# A minibinder at an exposed histidine of PhnN

A histidine on a β-strand sits in the middle of the site considered here on ribose 1,5-bisphosphate phosphokinase PhnN from Gammaproteobacteria. Its ring offers both a flat face for packing and nitrogens for hydrogen bonding. Around it lie several arginines and a helix bearing aromatic and aliphatic side chains.

Target sequence: MAKLFYVLGASGAGKDSLIEAARERFCDRLMVAHRYITRPASAGSENHIALTDAEFDLRIRQALFSMHWRANGLRYGVGREVESWLASGMDVMVNGSRAYLPFAQGLFGEQLNVVWISVSPDALRERLEARGRESMDDIAQRLERAIHYDAVRPASAIHFDNSGKLEDTVAQFACQLDQALCKENRDKQR

Starting minibinder, 64 residues: MLLPREQKNLGRSLALDVVYDYENGSKTLEEVIEMFMEKYEDVFSENPEGEKIFLEVVEEYYGL

Predicted starting complex, target first:
Amino acid sequence: MAKLFYVLGASGAGKDSLIEAARERFCDRLMVAHRYITRPASAGSENHIALTDAEFDLRIRQALFSMHWRANGLRYGVGREVESWLASGMDVMVNGSRAYLPFAQGLFGEQLNVVWISVSPDALRERLEARGRESMDDIAQRLERAIHYDAVRPASAIHFDNSGKLEDTVAQFACQLDQALCKENRDKQR
Amino acid sequence: MLLPREQKNLGRSLALDVVYDYENGSKTLEEVIEMFMEKYEDVFSENPEGEKIFLEVVEEYYGL
Repeated sequence: MAKLFYVLGASGAGKDSLIEAARERFCDRLMVAHRYITRPASAGSENHIALTDAEFDLRIRQALFSMHWRANGLRYGVGREVESWLASGMDVMVNGSRAYLPFAQGLFGEQLNVVWISVSPDALRERLEARGRESMDDIAQRLERAIHYDAVRPASAIHFDNSGKLEDTVAQFACQLDQALCKENRDKQR
Repeated sequence: MLLPREQKNLGRSLALDVVYDYENGSKTLEEVIEMFMEKYEDVFSENPEGEKIFLEVVEEYYGL
């Protein structure tokens, strides 16, 4: 049965980098969805499909989203194409929302597999300090939010600790993800 | 008219958006619900089960 990999991780855990590595590494075996976001295409680190609020509303009215939510003053959508990909037997990866997870589990049932990306507070602090874009108070707030975020990780989640060097974590992520991918999809993709 | 699964997804997603707007804004819950009902009146009128689920999920979230 095709799997939906629903990826979660606190801000700064390296989720976008790991999703992009999975897209590149498994480009013939895994469909990584691009999210629709009410944010300019040039903004943020995510490779997303930029929509205006009016365009987003039209997709809601036409039932073109499988899932959509609001966060950080923005709107996020996952298109219905993921349902078609799963029905065709393709494994799918989505950049998910923790708040939306219970609804996503109800929608996809056993096909949904949570992938959880974590980072230690020390590693996160080093990353934020090295970027130099945040004040000391902002860094402290982000560390506290990350700790609270990681506290609710489901025991059943496929867990990746991204506290070390990114290239090492990418190798572990790719290896463990390859083992989790549907064997039938691996054969069909090739 | 949307399929039953599509109406369910629509209702649930819009209910979560109400929760977000209410908890991050200054309007009352009733005001936020009314704003969404007006904004999506066209899709709700064609999809009454989706509207029903939308209202039920908001009410369930807040124990009403």

The binder's first helix crosses this histidine, target His68, while its second meets target Asp57, Ile60 and Arg61. All structures and effects on binding are computed, and none has been tested by experiment. Each design makes replacements in the best binder so far, called the parent, and is compared with it.

## Arg5Lys and Ser13Asp

In the binder's first helix, Arg5 rests against target Leu107 and hydrogen-bonds to its backbone, while Ser13 touches target His68 and hydrogen-bonds to Tyr100. The Arg5Lys, Ser13Asp variant is predicted to be a weaker binder than the parent. It has no reliable modelled pose. A carboxylate may be costly to bury at position 13, but either replacement could be responsible.

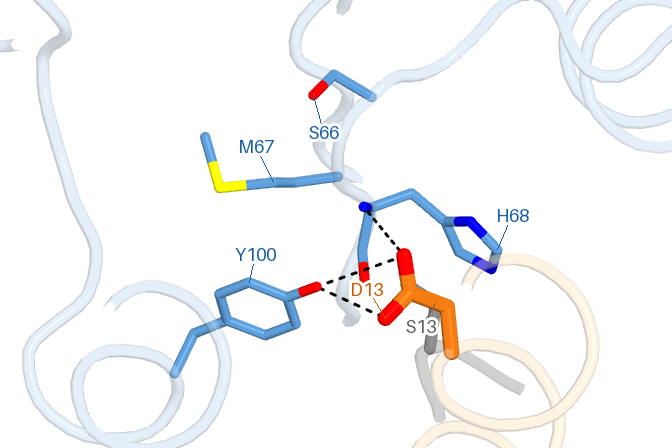
Ser13Asp beside target Ser66, Met67, His68 and Tyr100, with the old side chain gray, the new one orange and target residues blue. The close-ups each come from a single predicted structure, whose polar contacts are dashed; the discussion ignores those that don't recur across predictions.

## Asp21Trp and Asp42Trp

Binder Asp21, in the first helix, forms a salt bridge with target Arg70, and binder Asp42, in the second, forms one with target Arg61. Replacing both with tryptophan brings a loss of predicted affinity. The variant's placement is uncertain, but removing negative charge opposite an arginine-rich surface is a plausible cause.

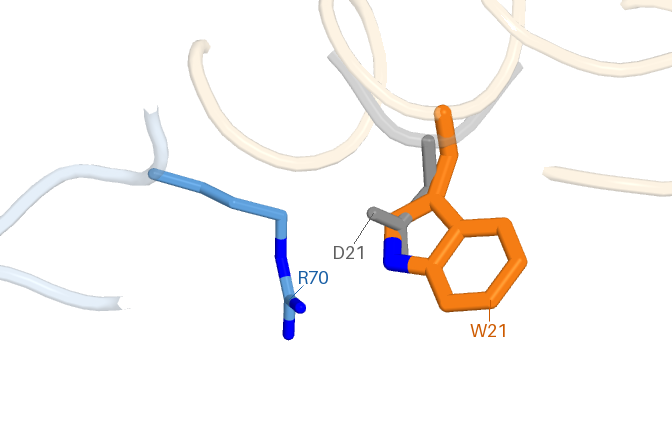
Asp21Trp beside target Arg70.

## Ser13Trp and Lys39Asp

This design replaces Ser13, which meets target His68 and Tyr100, and second-helix Lys39, which pairs with target Asp57 but lies near the like charges of Arg70 and Arg75. Predicted binding is far worse than the parent's, and no clear pose emerges. The indole may crowd the target strand, and the new aspartate may repel target Asp57.

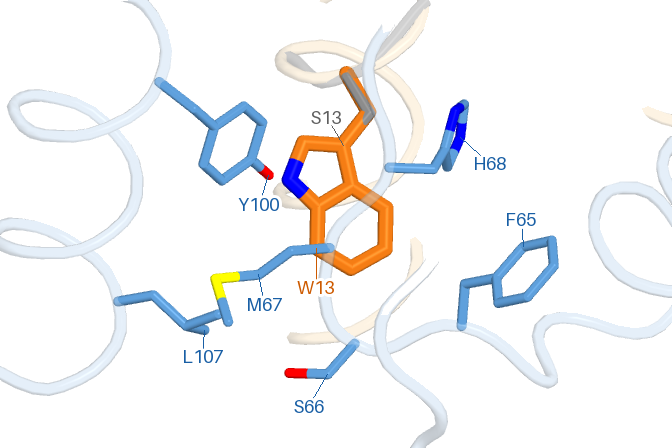
Ser13Trp, overlaid on the parent's pose, near target Ser66, His68 and Tyr100.

## Asp17Leu

Binder Asp17, in the first helix, lies against target Arg70, pairing with its charge and hydrogen-bonding to its backbone. With leucine here, modelled binding is greatly diminished. The new contacts cannot be assigned, but a greasy side chain probably suits this polar stretch of strand poorly.

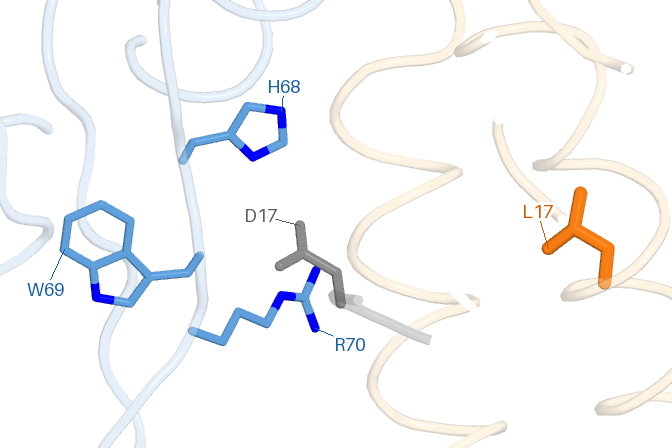
Asp17Leu, overlaid on the parent's pose, with target His68, Trp69 and Arg70.

## Leu14Tyr

Binder Leu14 extends from the first helix to target Ile60 and His68. Next to the parent, the Leu14Tyr variant is expected to bind far worse. It finds no dependable position on the target, perhaps because the long, rigid ring exceeds the space that leucine fills.

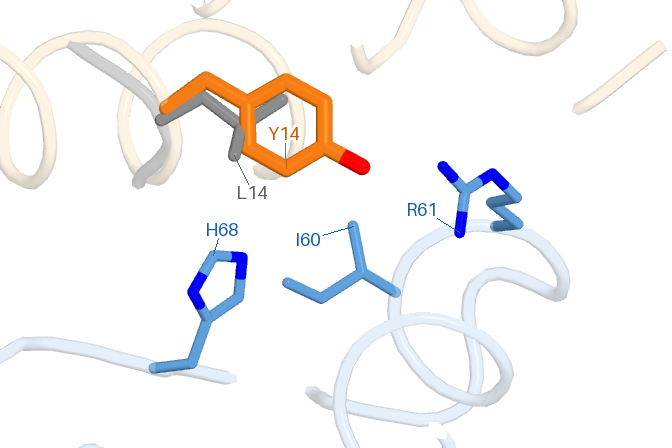
Leu14Tyr, overlaid on the parent's pose, with target Ile60, Arg61 and His68.

## Leu2Phe and Leu14His

Phenylalanine replaces Leu2, a loop residue touching target Ala63, and histidine replaces Leu14 against target Ile60 and His68. This variant is a much weaker predicted binder than the parent, with no settled pose. A polar ring may be a poor partner for target Ile60, although the loop replacement could also contribute.

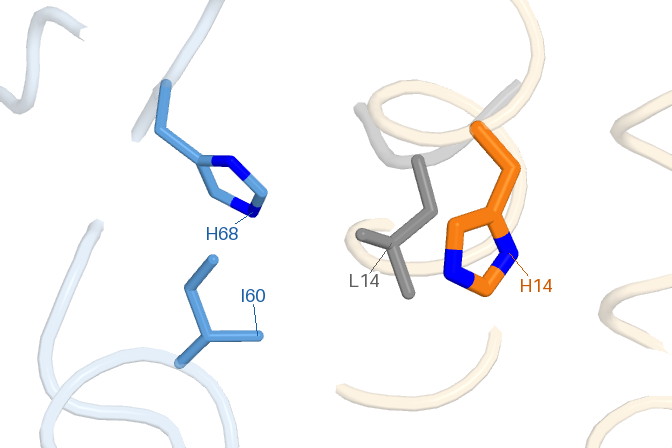
Leu14His beside target Ile60 and His68.

## Leu14Thr

Here the leucine that contacts target Ile60 and His68 becomes the smaller threonine. The result is a large loss of predicted affinity, and the bound arrangement is unresolved. Since both threonine and tyrosine fare badly alone, the position appears to need leucine's particular reach and nonpolar shape.

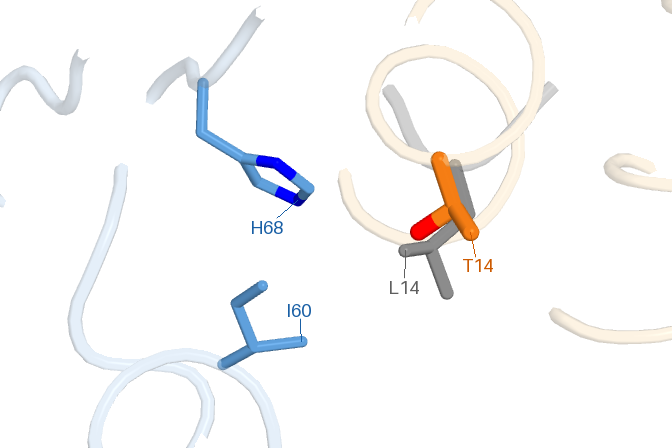
Leu14Thr beside target Ile60 and His68.

## Val43Glu

Binder Val43, in the second helix, leans on target Arg61. After Val43Glu, computed binding is far worse than the parent's. No trustworthy pose explains why an opposite charge is unwelcome. Valine may cover the hydrocarbon part of the arginine, where glutamate would shed water without gaining a well-placed salt bridge.

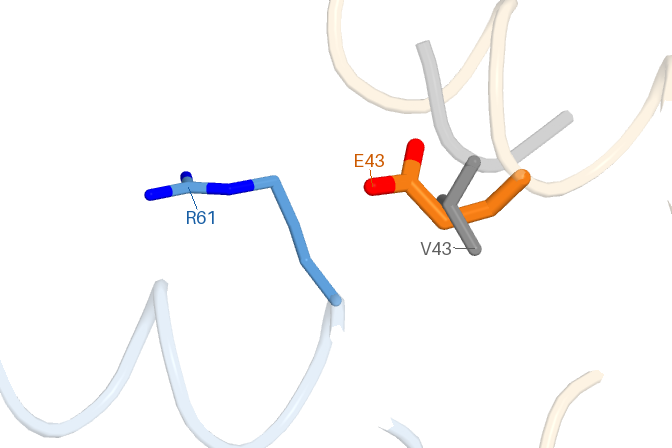
Val43Glu beside target Arg61.

## Asp17Phe

An aromatic ring replaces the binder carboxylate that engages the side chain and backbone of target Arg70. Predicted binding is sharply diminished, and the complex is poorly defined. Although rings can stack on arginine, the outcome suggests that nonpolar bulk is unfavorable here, as with leucine.

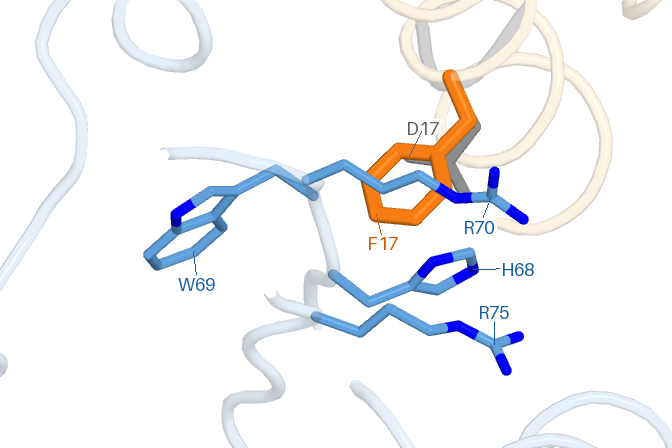
Asp17Phe, overlaid on the parent's pose, with target His68, Trp69, Arg70 and Arg75.

## Ser13Glu and Asp17Met

These replacements lie a helical turn apart, where Ser13 meets target His68 and Tyr100, and Asp17 meets target Arg70. Compared with the parent, the variant is predicted to bind far worse and cannot be placed reliably. Methionine may repeat the nonpolar mismatch at position 17, and glutamate may bury a charge, but their effects cannot be separated.

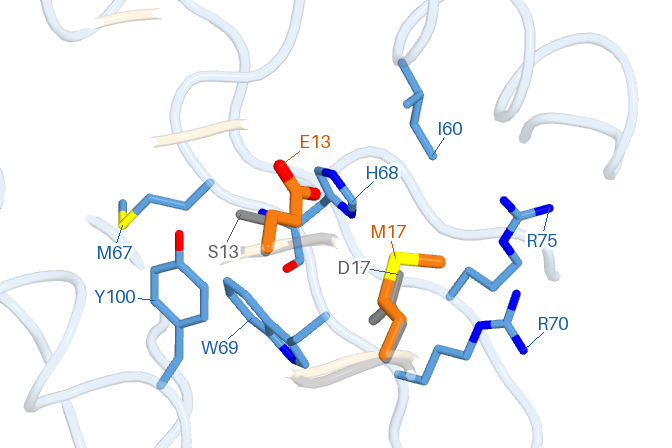
Ser13Glu and Asp17Met, overlaid on the parent's pose, near target His68, Arg70 and Tyr100.

## Asn9Leu and Ser13Asn

In the first helix, binder Asn9 touches target Leu107, and binder Ser13 contacts target His68 and Tyr100. The Asn9Leu, Ser13Asn variant is a stronger predicted binder and becomes the parent.

Leu9 now lies against target Ser66 and Arg80, while Asn13 stays against target His68. Elsewhere, binder Arg12 stops packing against target Phe103, and hydrogen bonds to the backbone of target Arg70 and Gly73 disappear. Added nonpolar surface at position 9, a well-fitting neutral amide at 13, or both may outweigh these losses.

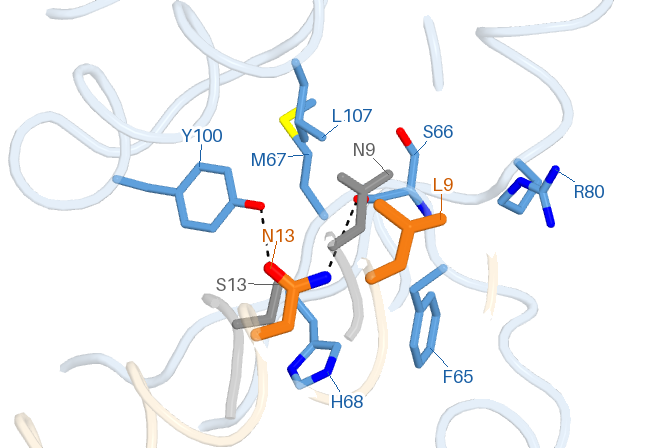
Asn9Leu and Ser13Asn among target Ser66, His68, Arg80, Tyr100 and Leu107.

## Arg12Tyr

In this parent, first-helix Arg12 hydrogen-bonds to the backbone of target Phe103. Arg12Tyr yields a gain in predicted affinity and is carried forward.

The tyrosine spreads across target Phe103, Gly106 and Leu107, and binder Asn13 gains a hydrogen bond to the backbone of target His68. Glycine leaves an opening on a helix surface, and a flat ring probably covers this one and its hydrophobic neighbors better than a flexible, charged chain does.

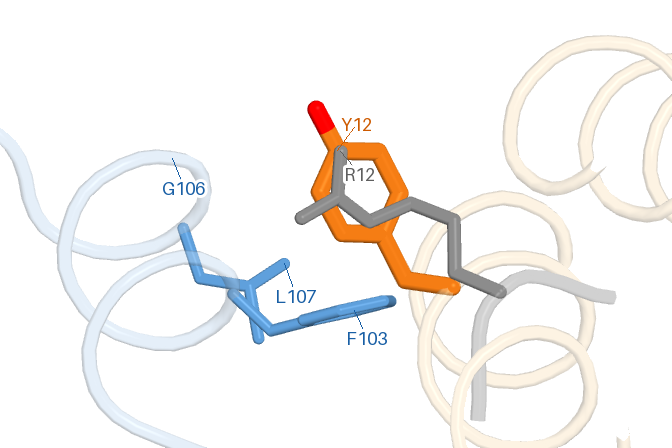
Arg12Tyr beside target Phe103, Gly106 and Leu107.

## Tyr20Glu and Tyr61Asn

Binder Tyr20, in the first helix, covers target Arg70 and Ala71, while binder Tyr61, in the third, touches target Phe103. With glutamate and asparagine in their respective places, modelled binding is worse than the parent's.

Glu20 still contacts target Arg70 and hydrogen-bonds to its backbone, but no longer reaches Ala71. Binder Asn61 makes no lasting contact. Lost aromatic packing at either position is a likely cost.

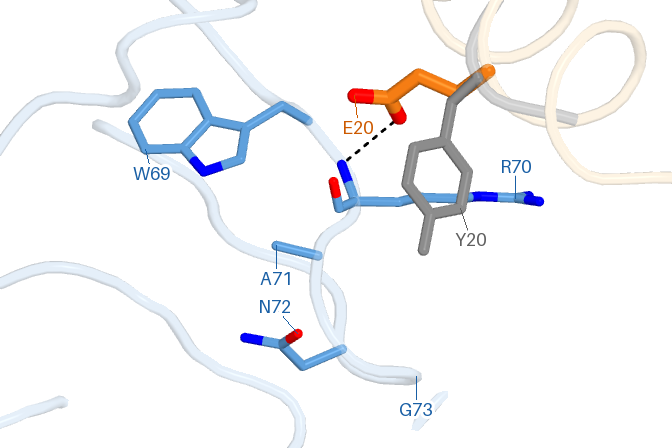
Tyr20Glu beside target Arg70, Ala71, Asn72 and Gly73.

## Asp17Trp

Tryptophan replaces Asp17, which still lies against target Arg70 in a salt bridge. Computed binding is greatly diminished.

The indole reaches target Ile60, His68, Trp69, Arg70 and Arg75, and hydrogen-bonds to His68. However, binder Leu2, Tyr20 and Lys39 lose their respective contacts with target Ala63, Ala71 and Asp57. The large ring seems to make its own contacts at the expense of the wider fit.

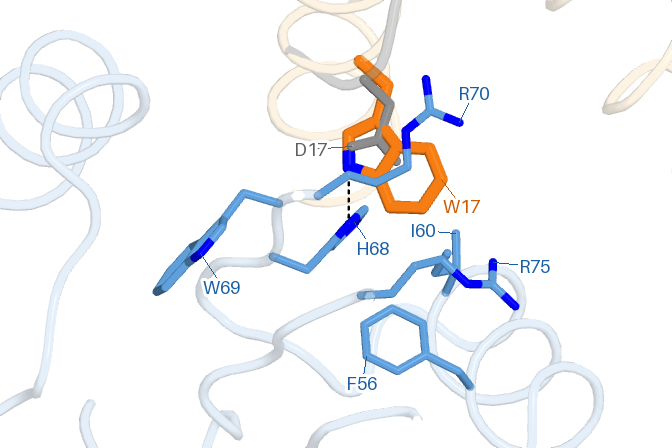
Asp17Trp among target Ile60, His68, Trp69, Arg70 and Arg75.

## Lys8Glu and Asp42Asn

Binder Lys8, in the first helix, rests on target Leu107, and binder Asp42 pairs with target Arg61. Next to the parent, the Lys8Glu, Asp42Asn variant is expected to bind worse.

Glu8 keeps the leucine contact, whereas Asn42 has no stable partner on the target. The missing salt bridge is the simplest explanation, though the charge reversal at position 8 may also matter.

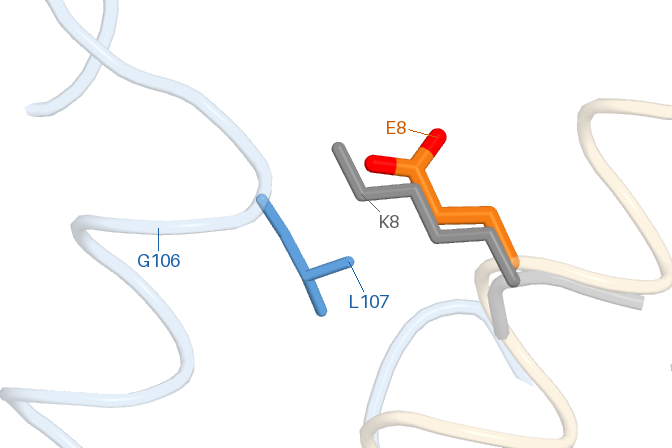
Lys8Glu beside target Gly106 and Leu107.

## Leu16Ala and Met37Lys

Binder Leu16, in the first helix, sits against target Trp69, Tyr100 and Phe103. Binder Met37, in the second, has no persistent target contact. The Leu16Ala, Met37Lys variant is predicted to be a far stronger binder, and both replacements pass into the parent.

Ala16 retains contact with target Tyr100 and Phe103, and Lys37 stays out of the interface. Binder Val19 now reaches target Phe103, binder Tyr61 reaches target Pro102, and binder Arg5 hydrogen-bonds to the backbone of target Leu107. The smaller side chain may let the helices settle closer, although an indirect contribution from Lys37 cannot be excluded.

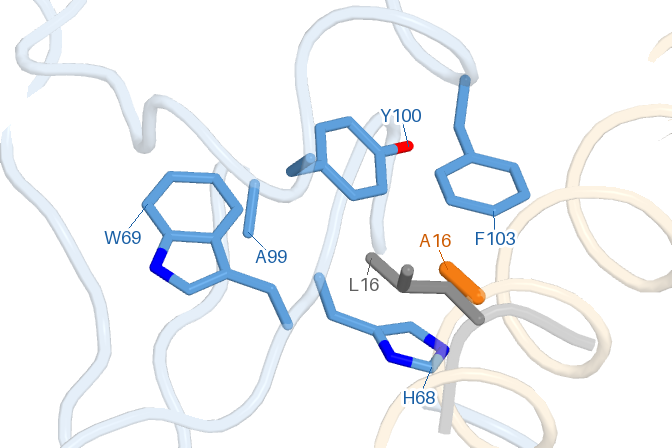
Leu16Ala beside target Trp69, Tyr100 and Phe103.

## Asp17Ser

Binder Asp17 now hydrogen-bonds to target His68 and touches Arg70. Asp17Ser leaves predicted affinity about level, and the parent is retained.

Serine only grazes target His68, and binder Tyr40 loses its hydrogen bond to target Asp57. In this parent, at least, the charge at position 17 appears dispensable. The earlier losses there may owe more to added nonpolar bulk than to the missing carboxylate.

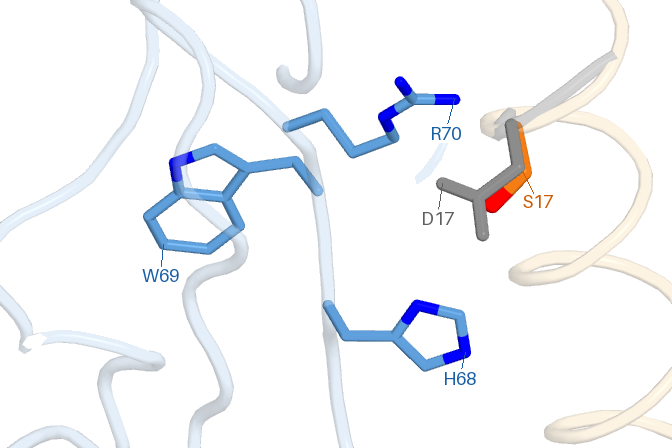
Asp17Ser beside target His68, Trp69 and Arg70.

## Leu14Val and Ala16Trp

Valine replaces Leu14, which touches target Ile60, and tryptophan replaces Ala16, which touches target Tyr100 and Phe103. Modelled binding is diminished, so neither replacement is kept.

Val14 makes no consistent contact, while Trp16 adds target Trp69 and Ala99 to alanine's partners. The hydrogen bonds of binder Asn13 rearrange, and binder Leu2 and Leu9 release target Ala63 and Leu107, respectively. Too little reach at 14, too much bulk at 16, or both could explain the result.

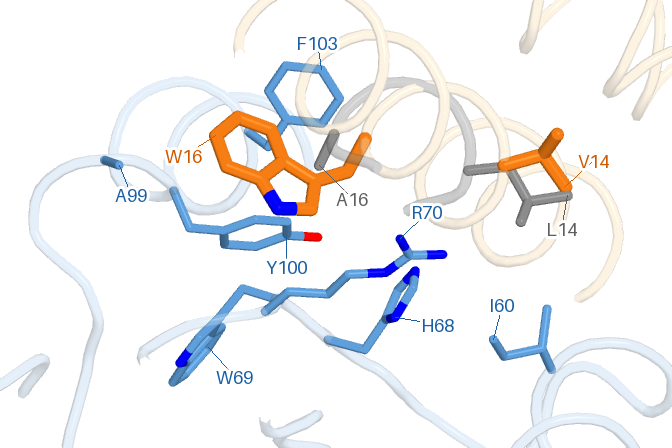
Leu14Val and Ala16Trp among target Ile60, Trp69, Ala99, Tyr100 and Phe103.

## What PhnN asks of a binder

The best design of the series carries Asn9Leu, Arg12Tyr, Ser13Asn, Leu16Ala and Met37Lys. It is predicted to bind far better than the start, with a confidently modelled interface.

Final sequence: MLLPREQKLLGYNLAADVVYDYENGSKTLEEVIEMFKEKYEDVFSENPEGEKIFLEVVEEYYGL

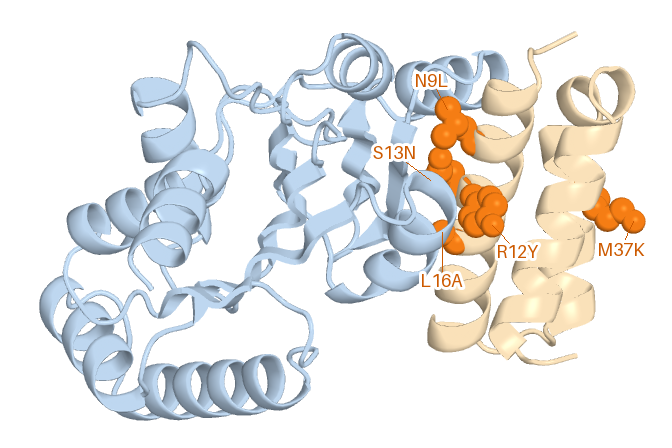
The whole final complex, with the target pale blue, the binder pale orange and side chains that differ from the start as orange spheres.

The predictions favor a first helix that fits closely along the target strand. At its center, leucine at binder position 14 meets target Ile60, and a neutral asparagine at 13 hydrogen-bonds to target Tyr100 and the backbone of Ser66 and His68. Toward the target's Phe103 and Leu107, they favor tyrosine at 12, leucine at 9 and a small alanine at 16. Of the retained replacements, only Arg12Tyr is assessed alone.

Around this center, the favored designs keep binder Tyr20 on target Arg70 and Ala71, binder Tyr61 on target Pro102 and Phe103, and binder Val43 on target Arg61. They also keep complementary charges, with binder Glu6, Asp21 and Asp42 facing target Arg80, Arg70 and Arg61, and binder Arg5 and Lys39 facing target Glu83 and Asp57.

At binder position 17, the predictions favor a small polar side chain, aspartate or serine. They argue most clearly against hydrophobic bulk there, against tyrosine or threonine at 14, and against glutamate at 43. Paired replacements also caution against acids or tryptophan at 13, large side chains at 16, and removing the acids that face the target's arginines.